Interviewer: The target is a DUF1330 domain-containing protein from Phyllobacteriaceae: MYLVQILLPSADNSGVRFPHKQFEQLKRELADEFGGVTAFIQNPAEGLWREAAGESHDEVVLFEVMTHAIDVEVWKRRRTDLEGRFRQDQVVIRHLSIGVI

The starting nanobody, numbered sequentially along its chain, is: QVQLQESGGGLVQAGGSLRLSCAASGRSISDYAVGWYRQAPGKEREFVATINWDGSTDYADSVKGRFTISRDNAKNTVYLQMNSLKPEDTAVYYCAAGGLGYFADTRDPDSYKYWGQGTQVTVSS

This is the structural model for those sequences.
């Protein structure tokens, strides 16, 4: 079993917040495909994406899904799609091995 | 990148049998749920049958006892054996692969990322 995590900024690179409905659309897409999704806001870990100018990190919206297998090509295409939709040079998608009791 | 190709459709008399095949290429489908859906003209796409990654199967009530889904992982192919065919079984039959989510509803077409082009099944009276 795997936990797949998608890390997205709450605002674009100019500091303009993305509309809430944009995150709701992604949540719907993931729920439809994977049967469930968890989304929540968290502060980024210090130092992980620090800009050279030393600005504060933006809020991160984290999406999580549980899968029994990972289709890497689907996830690569989703990463590219999300990079376009959220105007990012790089979107982080990562996974953890998990057990389910 | 999974590509799905259906075959085995055609014209058959009521009470007859057909076997549909869904051949996959690009990746092994052993990790996927594979489902069959059908759409008659003017109707919504209807769930027919699915075989999950663990080999468990599910059927629409309308086909239960007449249709059997099976998988041959060595041939990377899923089959739908259709017996005792009725005129109401006339439709385009689509193969789909997906269902990787732990909570995925394999009856829901939104769980499926890959779709074949469909094969026509026509059952005459």
């Amino acid at each position: 079993m795997y936990l797949v995590q998608i890390l997205l900024p709450s605002a674009d690179n100019s500091g303009v917040r993305f509309p809430h409905k944009q995150f709701e659309q992604l949540k719907r897409e993931l729920a439809d495909e994977f049967g469930g999704v968890t989304a929540f806001i968290q502060n980024p870990a210090e130092g992980l994406w620090r800009e050279a100018a030393g600005e504060s990190h933006d809020e991160v919206v984290l999406f999580e899904v549980m899968t029994h297998a990972i289709d890497v090509e689907v996830w690569k295409r989703r990463r590219t799609d999300l990079e376009g939709r959220f105007r990012q040079d790089q979107v982080v998608i990562r996974h953890l091995s998990i057990g389910v009791i | 990148q999974v590509q799905l190709q259906e075959s085995g459709g055609g014209l058959v008399q009521a009470g007859g049998s057909l076997r549909l095949s869904c051949a996959a290429s690009g990746r092994s489908i052993s990790d996927y749920a594979v489902g069959w859906y059908r759409q008659a003209p003017g109707k919504e796409r209807e769930f027919v049958a699915t075989i999950n990654w663990d080999g468990s199967t599910d059927y629409a009530d309308s086909v239960k006892g007449r249709f059997t889904i099976s998988r041959d992982n060595a041939k990377n192919t899923v089959y739908l054996q259709m017996n005792s065919l009725k005129p109401e079984d006339t439709a385009v039959y689509y193969c789909a692969a997906g269902g990787l989510g732990y909570f995925a509803d394999t009856r829901d077409p939104d769980s499926y990322k890959y779709w074949g082009q469909g094969t026509q099944v026509t059952v005459s009276s």

Designer: All structures and outcomes here are computed, not measured, with each effect judged by comparing scores of predicted interfaces.

Interviewer: What does D108N do, in the binder's CDR3 loop?

Designer: Asp108 has no steady contact with the target. The mutant ranks far better and becomes the parent, the design that later mutations build on. Asn108 only grazes target Asp32, but binder Leu100 and Tyr114 gain packing against target Asp71, and binder Lys113 against target Val74. Removing a negative charge near an acidic surface probably helps.

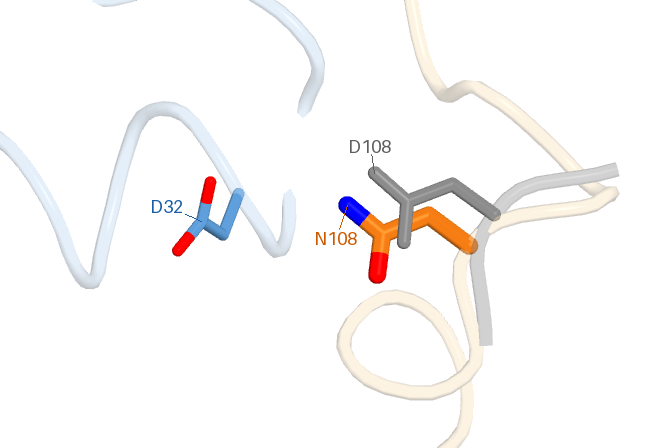
D108N beside target Asp32, with the old side chain gray, the new one orange and target residues blue. Throughout, dashed lines are the polar contacts of just the one model drawn; the discussion ignores those that don't recur across predictions.

Interviewer: And A104K?

Designer: Ala104 shares a backbone hydrogen bond with target Phe34. With lysine the design is far inferior by the score and cannot be placed reliably on the target. Such a close approach of backbones may leave no room for a long side chain.

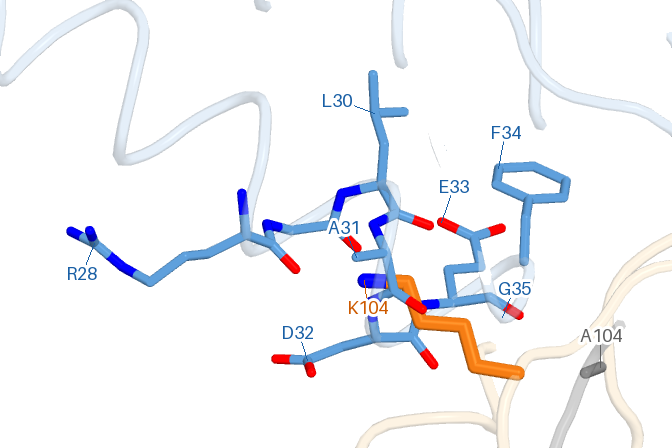
A104K laid onto the parent's pose, near target Asp32, Glu33, Phe34 and Gly35.

Interviewer: How does L100Q/D110R fare?

Designer: Binder Leu100 hydrogen-bonds through its backbone to target His68 and rests against His68, Ala69 and Asp71. Binder Asp110 lies against the similarly charged target Asp32. The pair ranks worse. Arg110 forms a salt bridge with Asp32, but Gln100 loses the Asp71 packing, and binder Asp31 loses its backbone hydrogen bond to His68. Those losses may outweigh the charge pairing, though neither mutation is isolated.

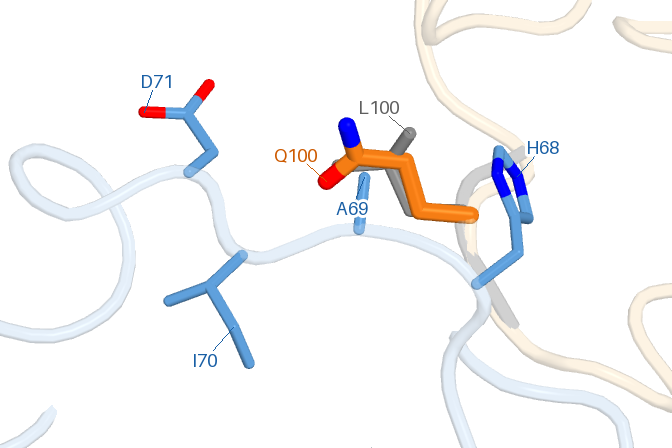
L100Q with target His68, Ala69, Ile70 and Asp71.

Interviewer: What about L100H alone?

Designer: This replaces the same leucine beside target His68, Ala69 and Asp71, and it ranks far worse. No dependable complex emerges. A rigid, polar ring may fit poorly where the aliphatic side chain sits.

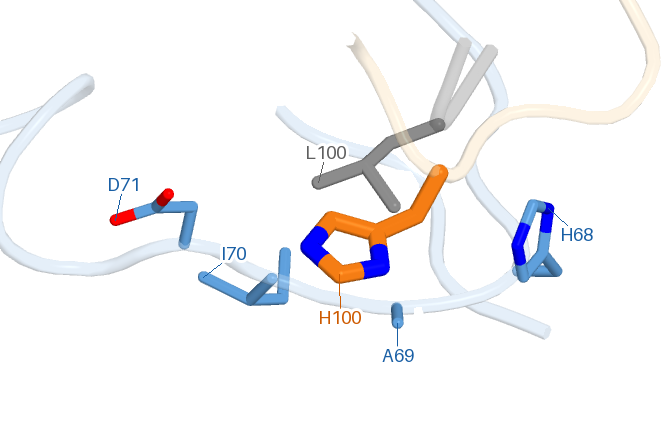
L100H on the parent's pose, with target His68, Ala69, Ile70 and Asp71.

Interviewer: What happens with G99S/Y102L?

Designer: Binder Gly99 brushes target His68, while binder Tyr102 lies against target Met1 and Met66 and pairs its backbone with Met66. By the score the mutant is far inferior, and its placement is uncertain. Aromatic rings pack well with methionine, so losing the ring could matter, as could losing glycine's flexibility.

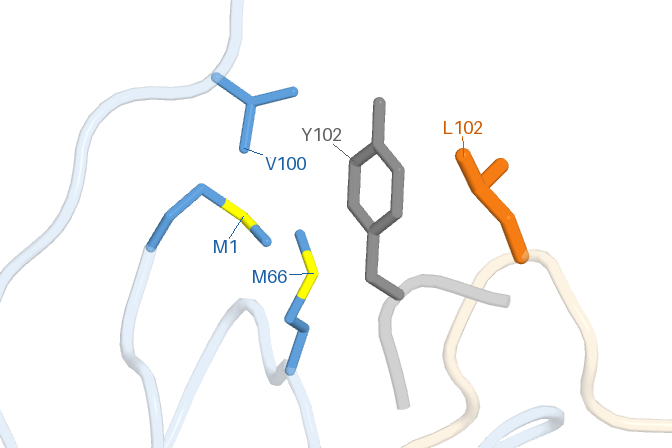
Y102L on the parent's pose, with target Met1, Met66 and Val100.

Interviewer: And G101W?

Designer: Gly101 lightly touches target Phe34, Met66, Thr67 and His68. Tryptophan ranks far worse, with no trustworthy pose. The binder's backbone is hydrogen-bonded to the target on both sides of this glycine, so a bulky ring probably pushes the loop away.

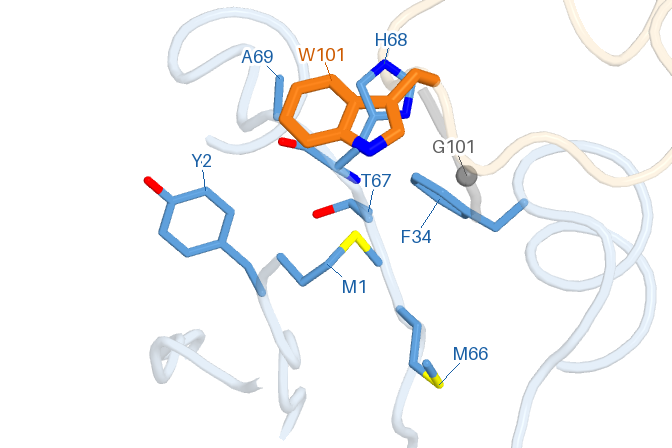
G101W on the parent's pose, among target Phe34, Met66, Thr67 and His68.

Interviewer: What does R27K do, over in CDR1?

Designer: Arg27 makes a salt bridge with target Asp71. The lysine mutant is far inferior by the score, and its position is unresolved. Since the charge is preserved, arginine's reach or its ability to donate several hydrogen bonds seems to matter.

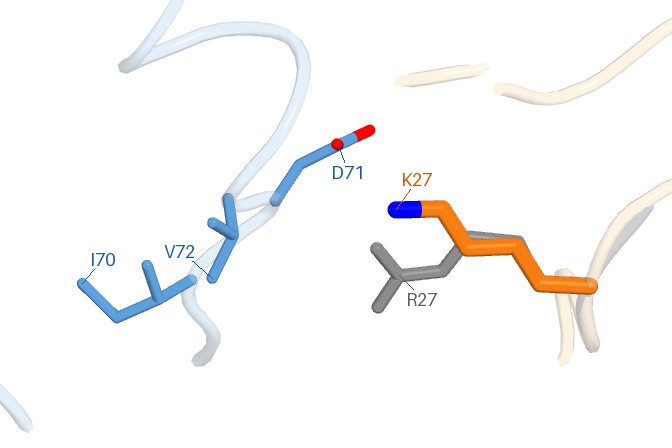
R27K on the parent's pose, near target Ile70, Asp71 and Val72.

Interviewer: How about L100D/K113F?

Designer: Binder Leu100 sits against target His68, Ala69 and Asp71. Binder Lys113 forms a salt bridge with target Glu33, touches Val74 and lies near the positive Arg78. Together the mutations rank worse. Asp100 keeps only the backbone pairing with His68, and Phe113 contacts target Phe34 and Val74 without the salt bridge. Binder Arg27 gains a hydrogen bond to the backbone of target Ile70, while binder Asp31 loses its bond to His68. Either the lost leucine packing or the lost Glu33 contact could be responsible.

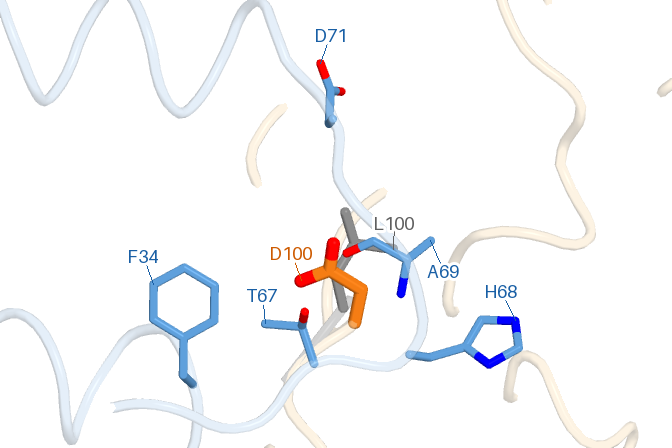
L100D with target Phe34, Thr67, His68, Ala69 and Asp71.

Interviewer: What comes of Y32K/L100Q?

Designer: Binder Tyr32, in CDR1, hydrogen-bonds to target Asp71, which binder Leu100 also touches. This combination ranks far worse and yields no reliable structure. L100Q/D110R retains a pose, which casts suspicion on Y32K, but the comparison does not isolate it.

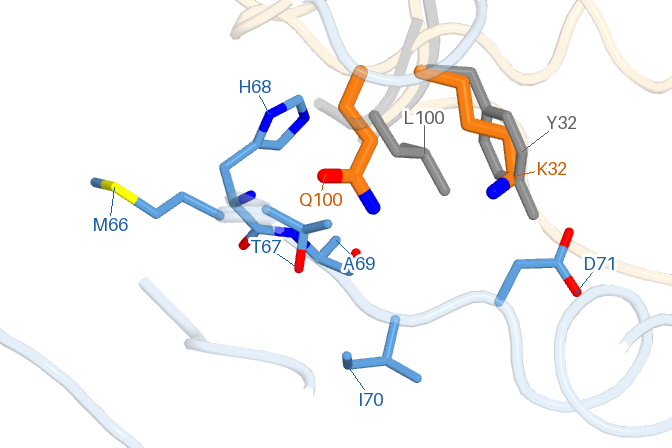
Y32K/L100Q on the parent's pose, along target Met66 through Asp71.

Interviewer: And L100G?

Designer: Again the leucine against target His68, Ala69 and Asp71 is replaced. The result is far inferior by the score, with no settled placement. Glycine could make the same backbone hydrogen bonds, so leucine probably contributes through packing or by restraining the loop.

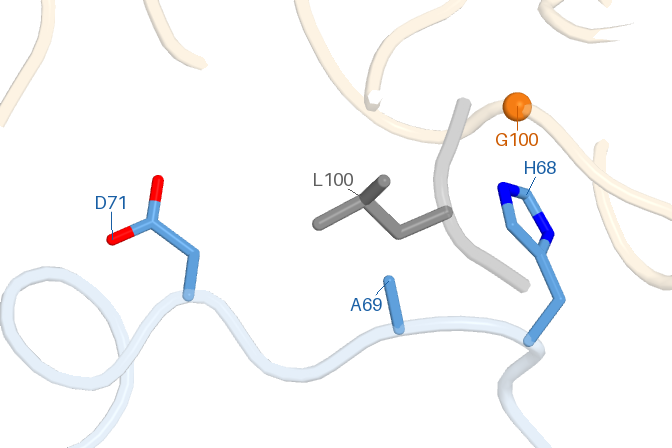
L100G on the parent's pose, with target His68, Ala69 and Asp71.

Interviewer: What about Y114K, at the end of CDR3?

Designer: Tyr114 hydrogen-bonds to target Asp71 and leans on both Asp71 and Val74. Lysine here ranks far worse, leaving the complex uncertain. A positive charge might suit Asp71, but it apparently cannot replace a ring that both packs and positions a hydroxyl.

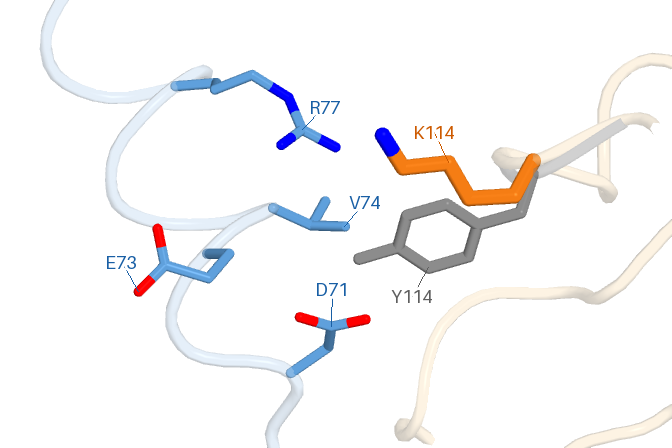
Y114K on the parent's pose, near target Asp71, Glu73, Val74 and Arg77.

Interviewer: How does D110K compare?

Designer: Binder Asp110 presses against Asp32 on a target helix, placing negative charges together. The mutant is superior by the score and becomes the parent. Lys110 keeps the packing and adds a salt bridge with Asp32, although binder Leu100 loses a backbone hydrogen bond to target His68. Relief of repulsion is a likely reason. It also suggests that glutamine is the liability in L100Q/D110R.

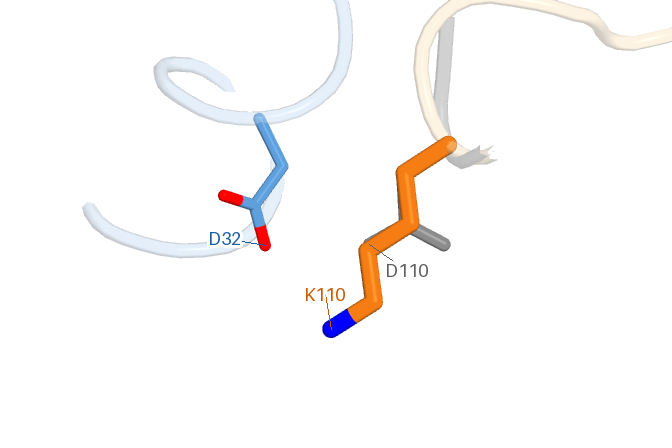
D110K beside target Asp32.

Interviewer: What does A104M/K113D do?

Designer: Binder Ala104 pairs its backbone with target Phe34, and binder Lys113 contacts target Glu33 and Val74. Against the new parent, the mutant ranks far worse and has no credible pose. Methionine may crowd the backbone contact, or aspartate may repel Glu33, and the two effects cannot be separated.

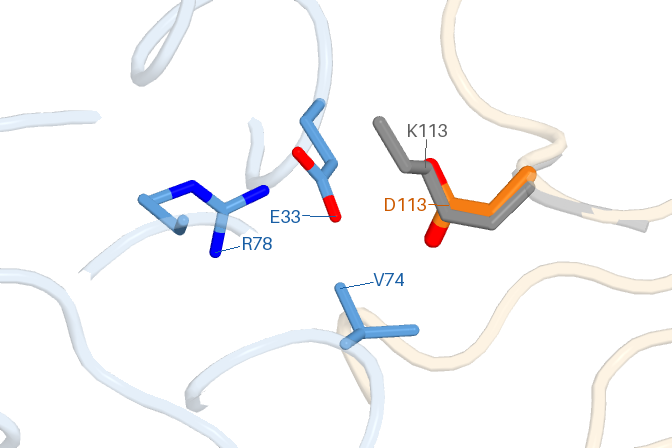
K113D on the parent's pose, with target Glu33, Val74 and Arg78.

Interviewer: And F103L/S111K?

Designer: Binder Phe103 covers target Gly35, while binder Ser111 skims target Asp32 and Glu33. The pair is far inferior by the score, and its contacts cannot be read reliably. Leucine may cover the exposed backbone at glycine less well than a flat ring, though lysine could also disturb the loop.

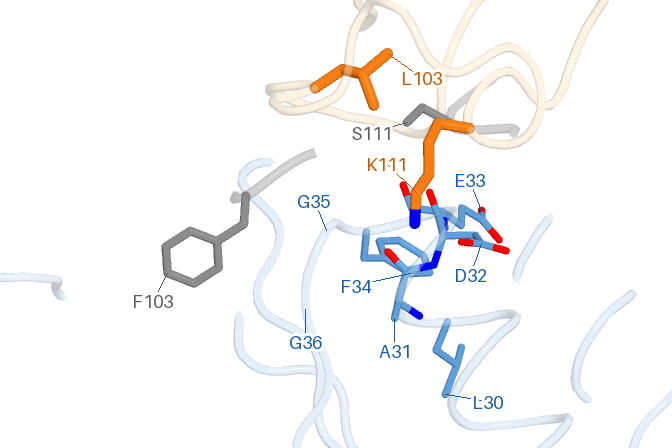
F103L/S111K on the parent's pose, near target Asp32, Glu33, Phe34 and Gly35.

Interviewer: What about R27K/G101W?

Designer: Binder Arg27 pairs with target Asp71, and binder Gly101 lies close to target Phe34 and Met66 through His68. Like each mutation alone, the combination ranks far worse, without a clear placement. Having Lys110 in the binder does not rescue it.

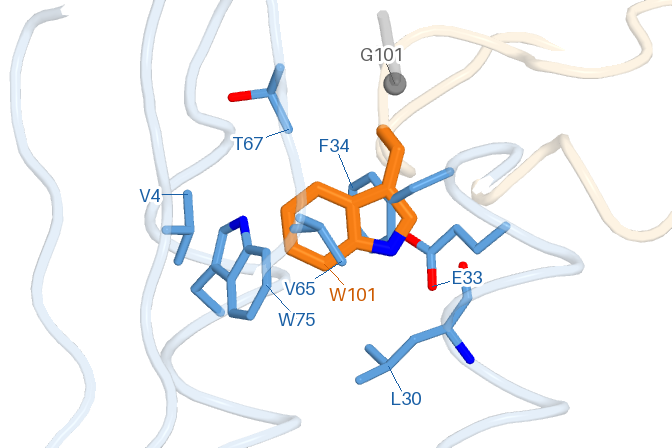
G101W on the parent's pose, with target Leu30, Glu33, Phe34, Val65, Thr67 and Trp75.

Interviewer: How does K110A/K113N fare?

Designer: Both lysines make salt bridges, Lys110 with target Asp32 and Lys113 with target Glu33, the latter lysine also lying near target Arg78. The mutant ranks better and is carried forward as the parent. Ala110 still touches Asp32, while Asn113 hydrogen-bonds to Glu33 and rests on target Val74. Binder Leu100 regains its lost hydrogen bond to target His68.

Neither salt bridge is essential, then. Position 110 may mainly need to avoid a negative charge, and asparagine may satisfy Glu33 without repelling Arg78. Neither mutation can take the credit alone.

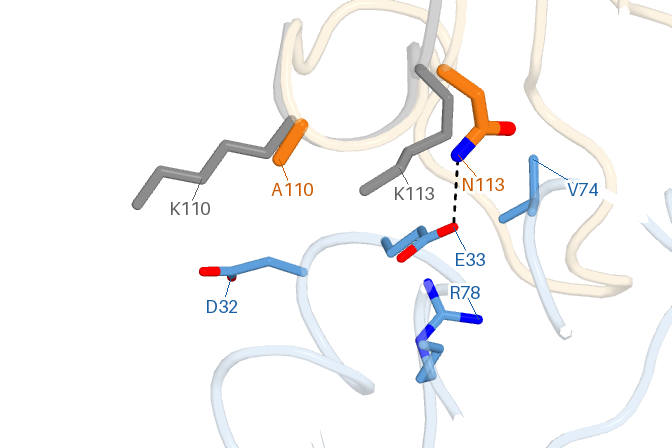
K110A/K113N with target Asp32, Glu33, Val74 and Arg78.

Interviewer: What happens with G101F?

Designer: Gly101 still just brushes target Phe34, Met66, Thr67 and His68. Phenylalanine is far inferior by the score and gives no dependable complex. As with tryptophan, lack of room is the likely cause.

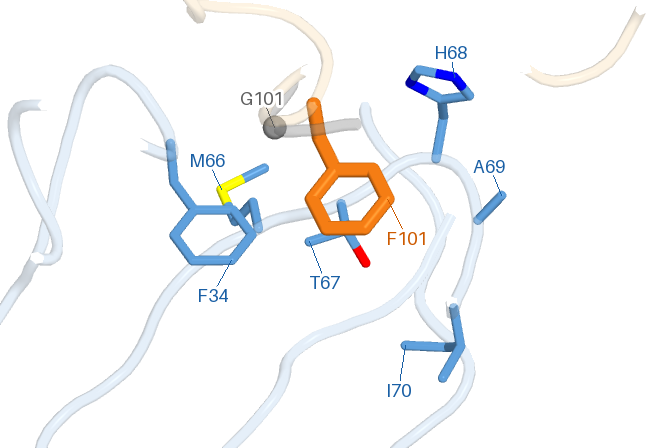
G101F on the parent's pose, among target Phe34, Met66, Thr67 and His68.

Interviewer: And Y32T?

Designer: In this parent, binder Tyr32 both hydrogen-bonds to target Asp71 and packs against it. The mutant ranks far worse, and its pose is unresolved. Threonine also has a hydroxyl, but is probably too short to deliver it to Asp71.

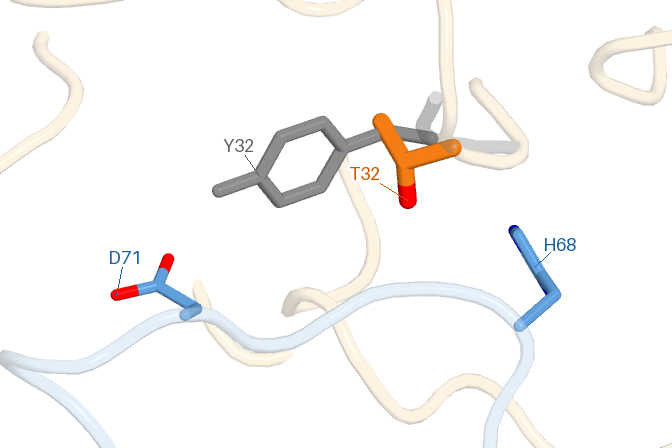
Y32T on the parent's pose, with target His68 and Asp71.

Interviewer: What about G99Y/G101M?

Designer: Both glycines lightly touch target His68, and Gly101 also approaches target Phe34, Met66 and Thr67. By the score this mutant is far inferior, with no reliable placement. Added bulk or reduced backbone freedom at either position could explain it.

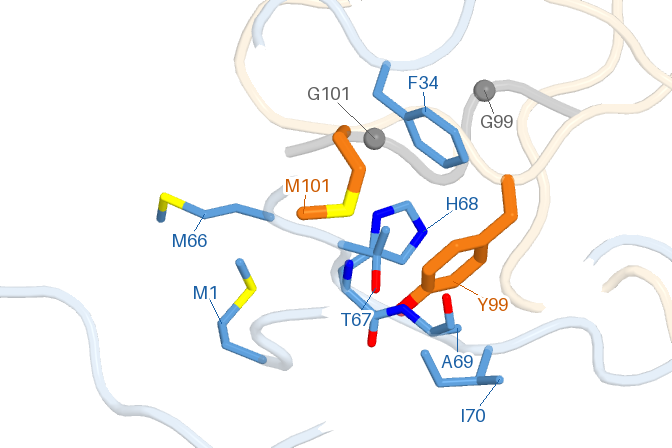
G99Y/G101M on the parent's pose, near target Met1, Phe34 and Met66 through Ile70.

Interviewer: Which design ranks best overall?

Designer: The one carrying D108N/D110A/K113N relative to the start. It ranks far better than the starting design, and its predicted interface is confident. Its sequence is: QVQLQESGGGLVQAGGSLRLSCAASGRSISDYAVGWYRQAPGKEREFVATINWDGSTDYADSVKGRFTISRDNAKNTVYLQMNSLKPEDTAVYYCAAGGLGYFADTRNPASYNYWGQGTQVTVSS

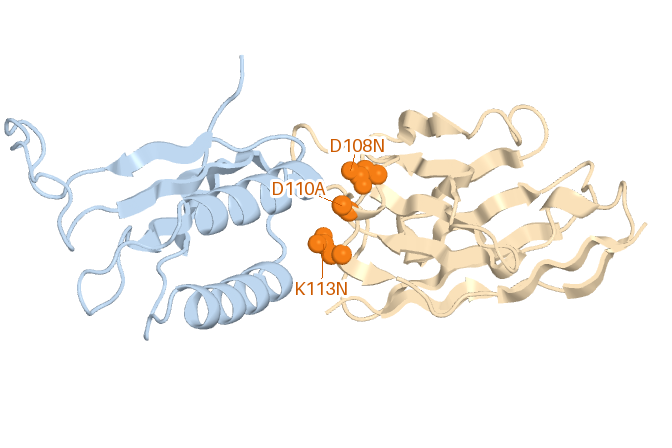
The whole final complex, with the target pale blue, the binder pale orange and the side chains changed by D108N/D110A/K113N as orange spheres.

Interviewer: What does this target want from a binder?

Designer: The predictions favor a CDR3 whose backbone lies close against the target, with binder Leu100, Tyr102 and Ala104 hydrogen-bonded to target His68, Met66 and Phe34, respectively. They favor leucine at binder position 100, glycine at 101 and a small residue at 104. Binder Gly99 and the rings of Tyr102 and Phe103 also seem worth keeping, though that evidence comes only from paired mutations.

Around target Asp71, they favor arginine at binder position 27 and tyrosines at 32 and 114. Keeping only a charge or a hydroxyl does not appear to be enough.

Near target Asp32 and Glu33, the predictions favor neutral residues on the binder: asparagine at 108, and alanine at 110 together with asparagine at 113. They argue against acidic side chains facing that patch, bulk where the backbones meet, and the loss of aromatic rings from the interface.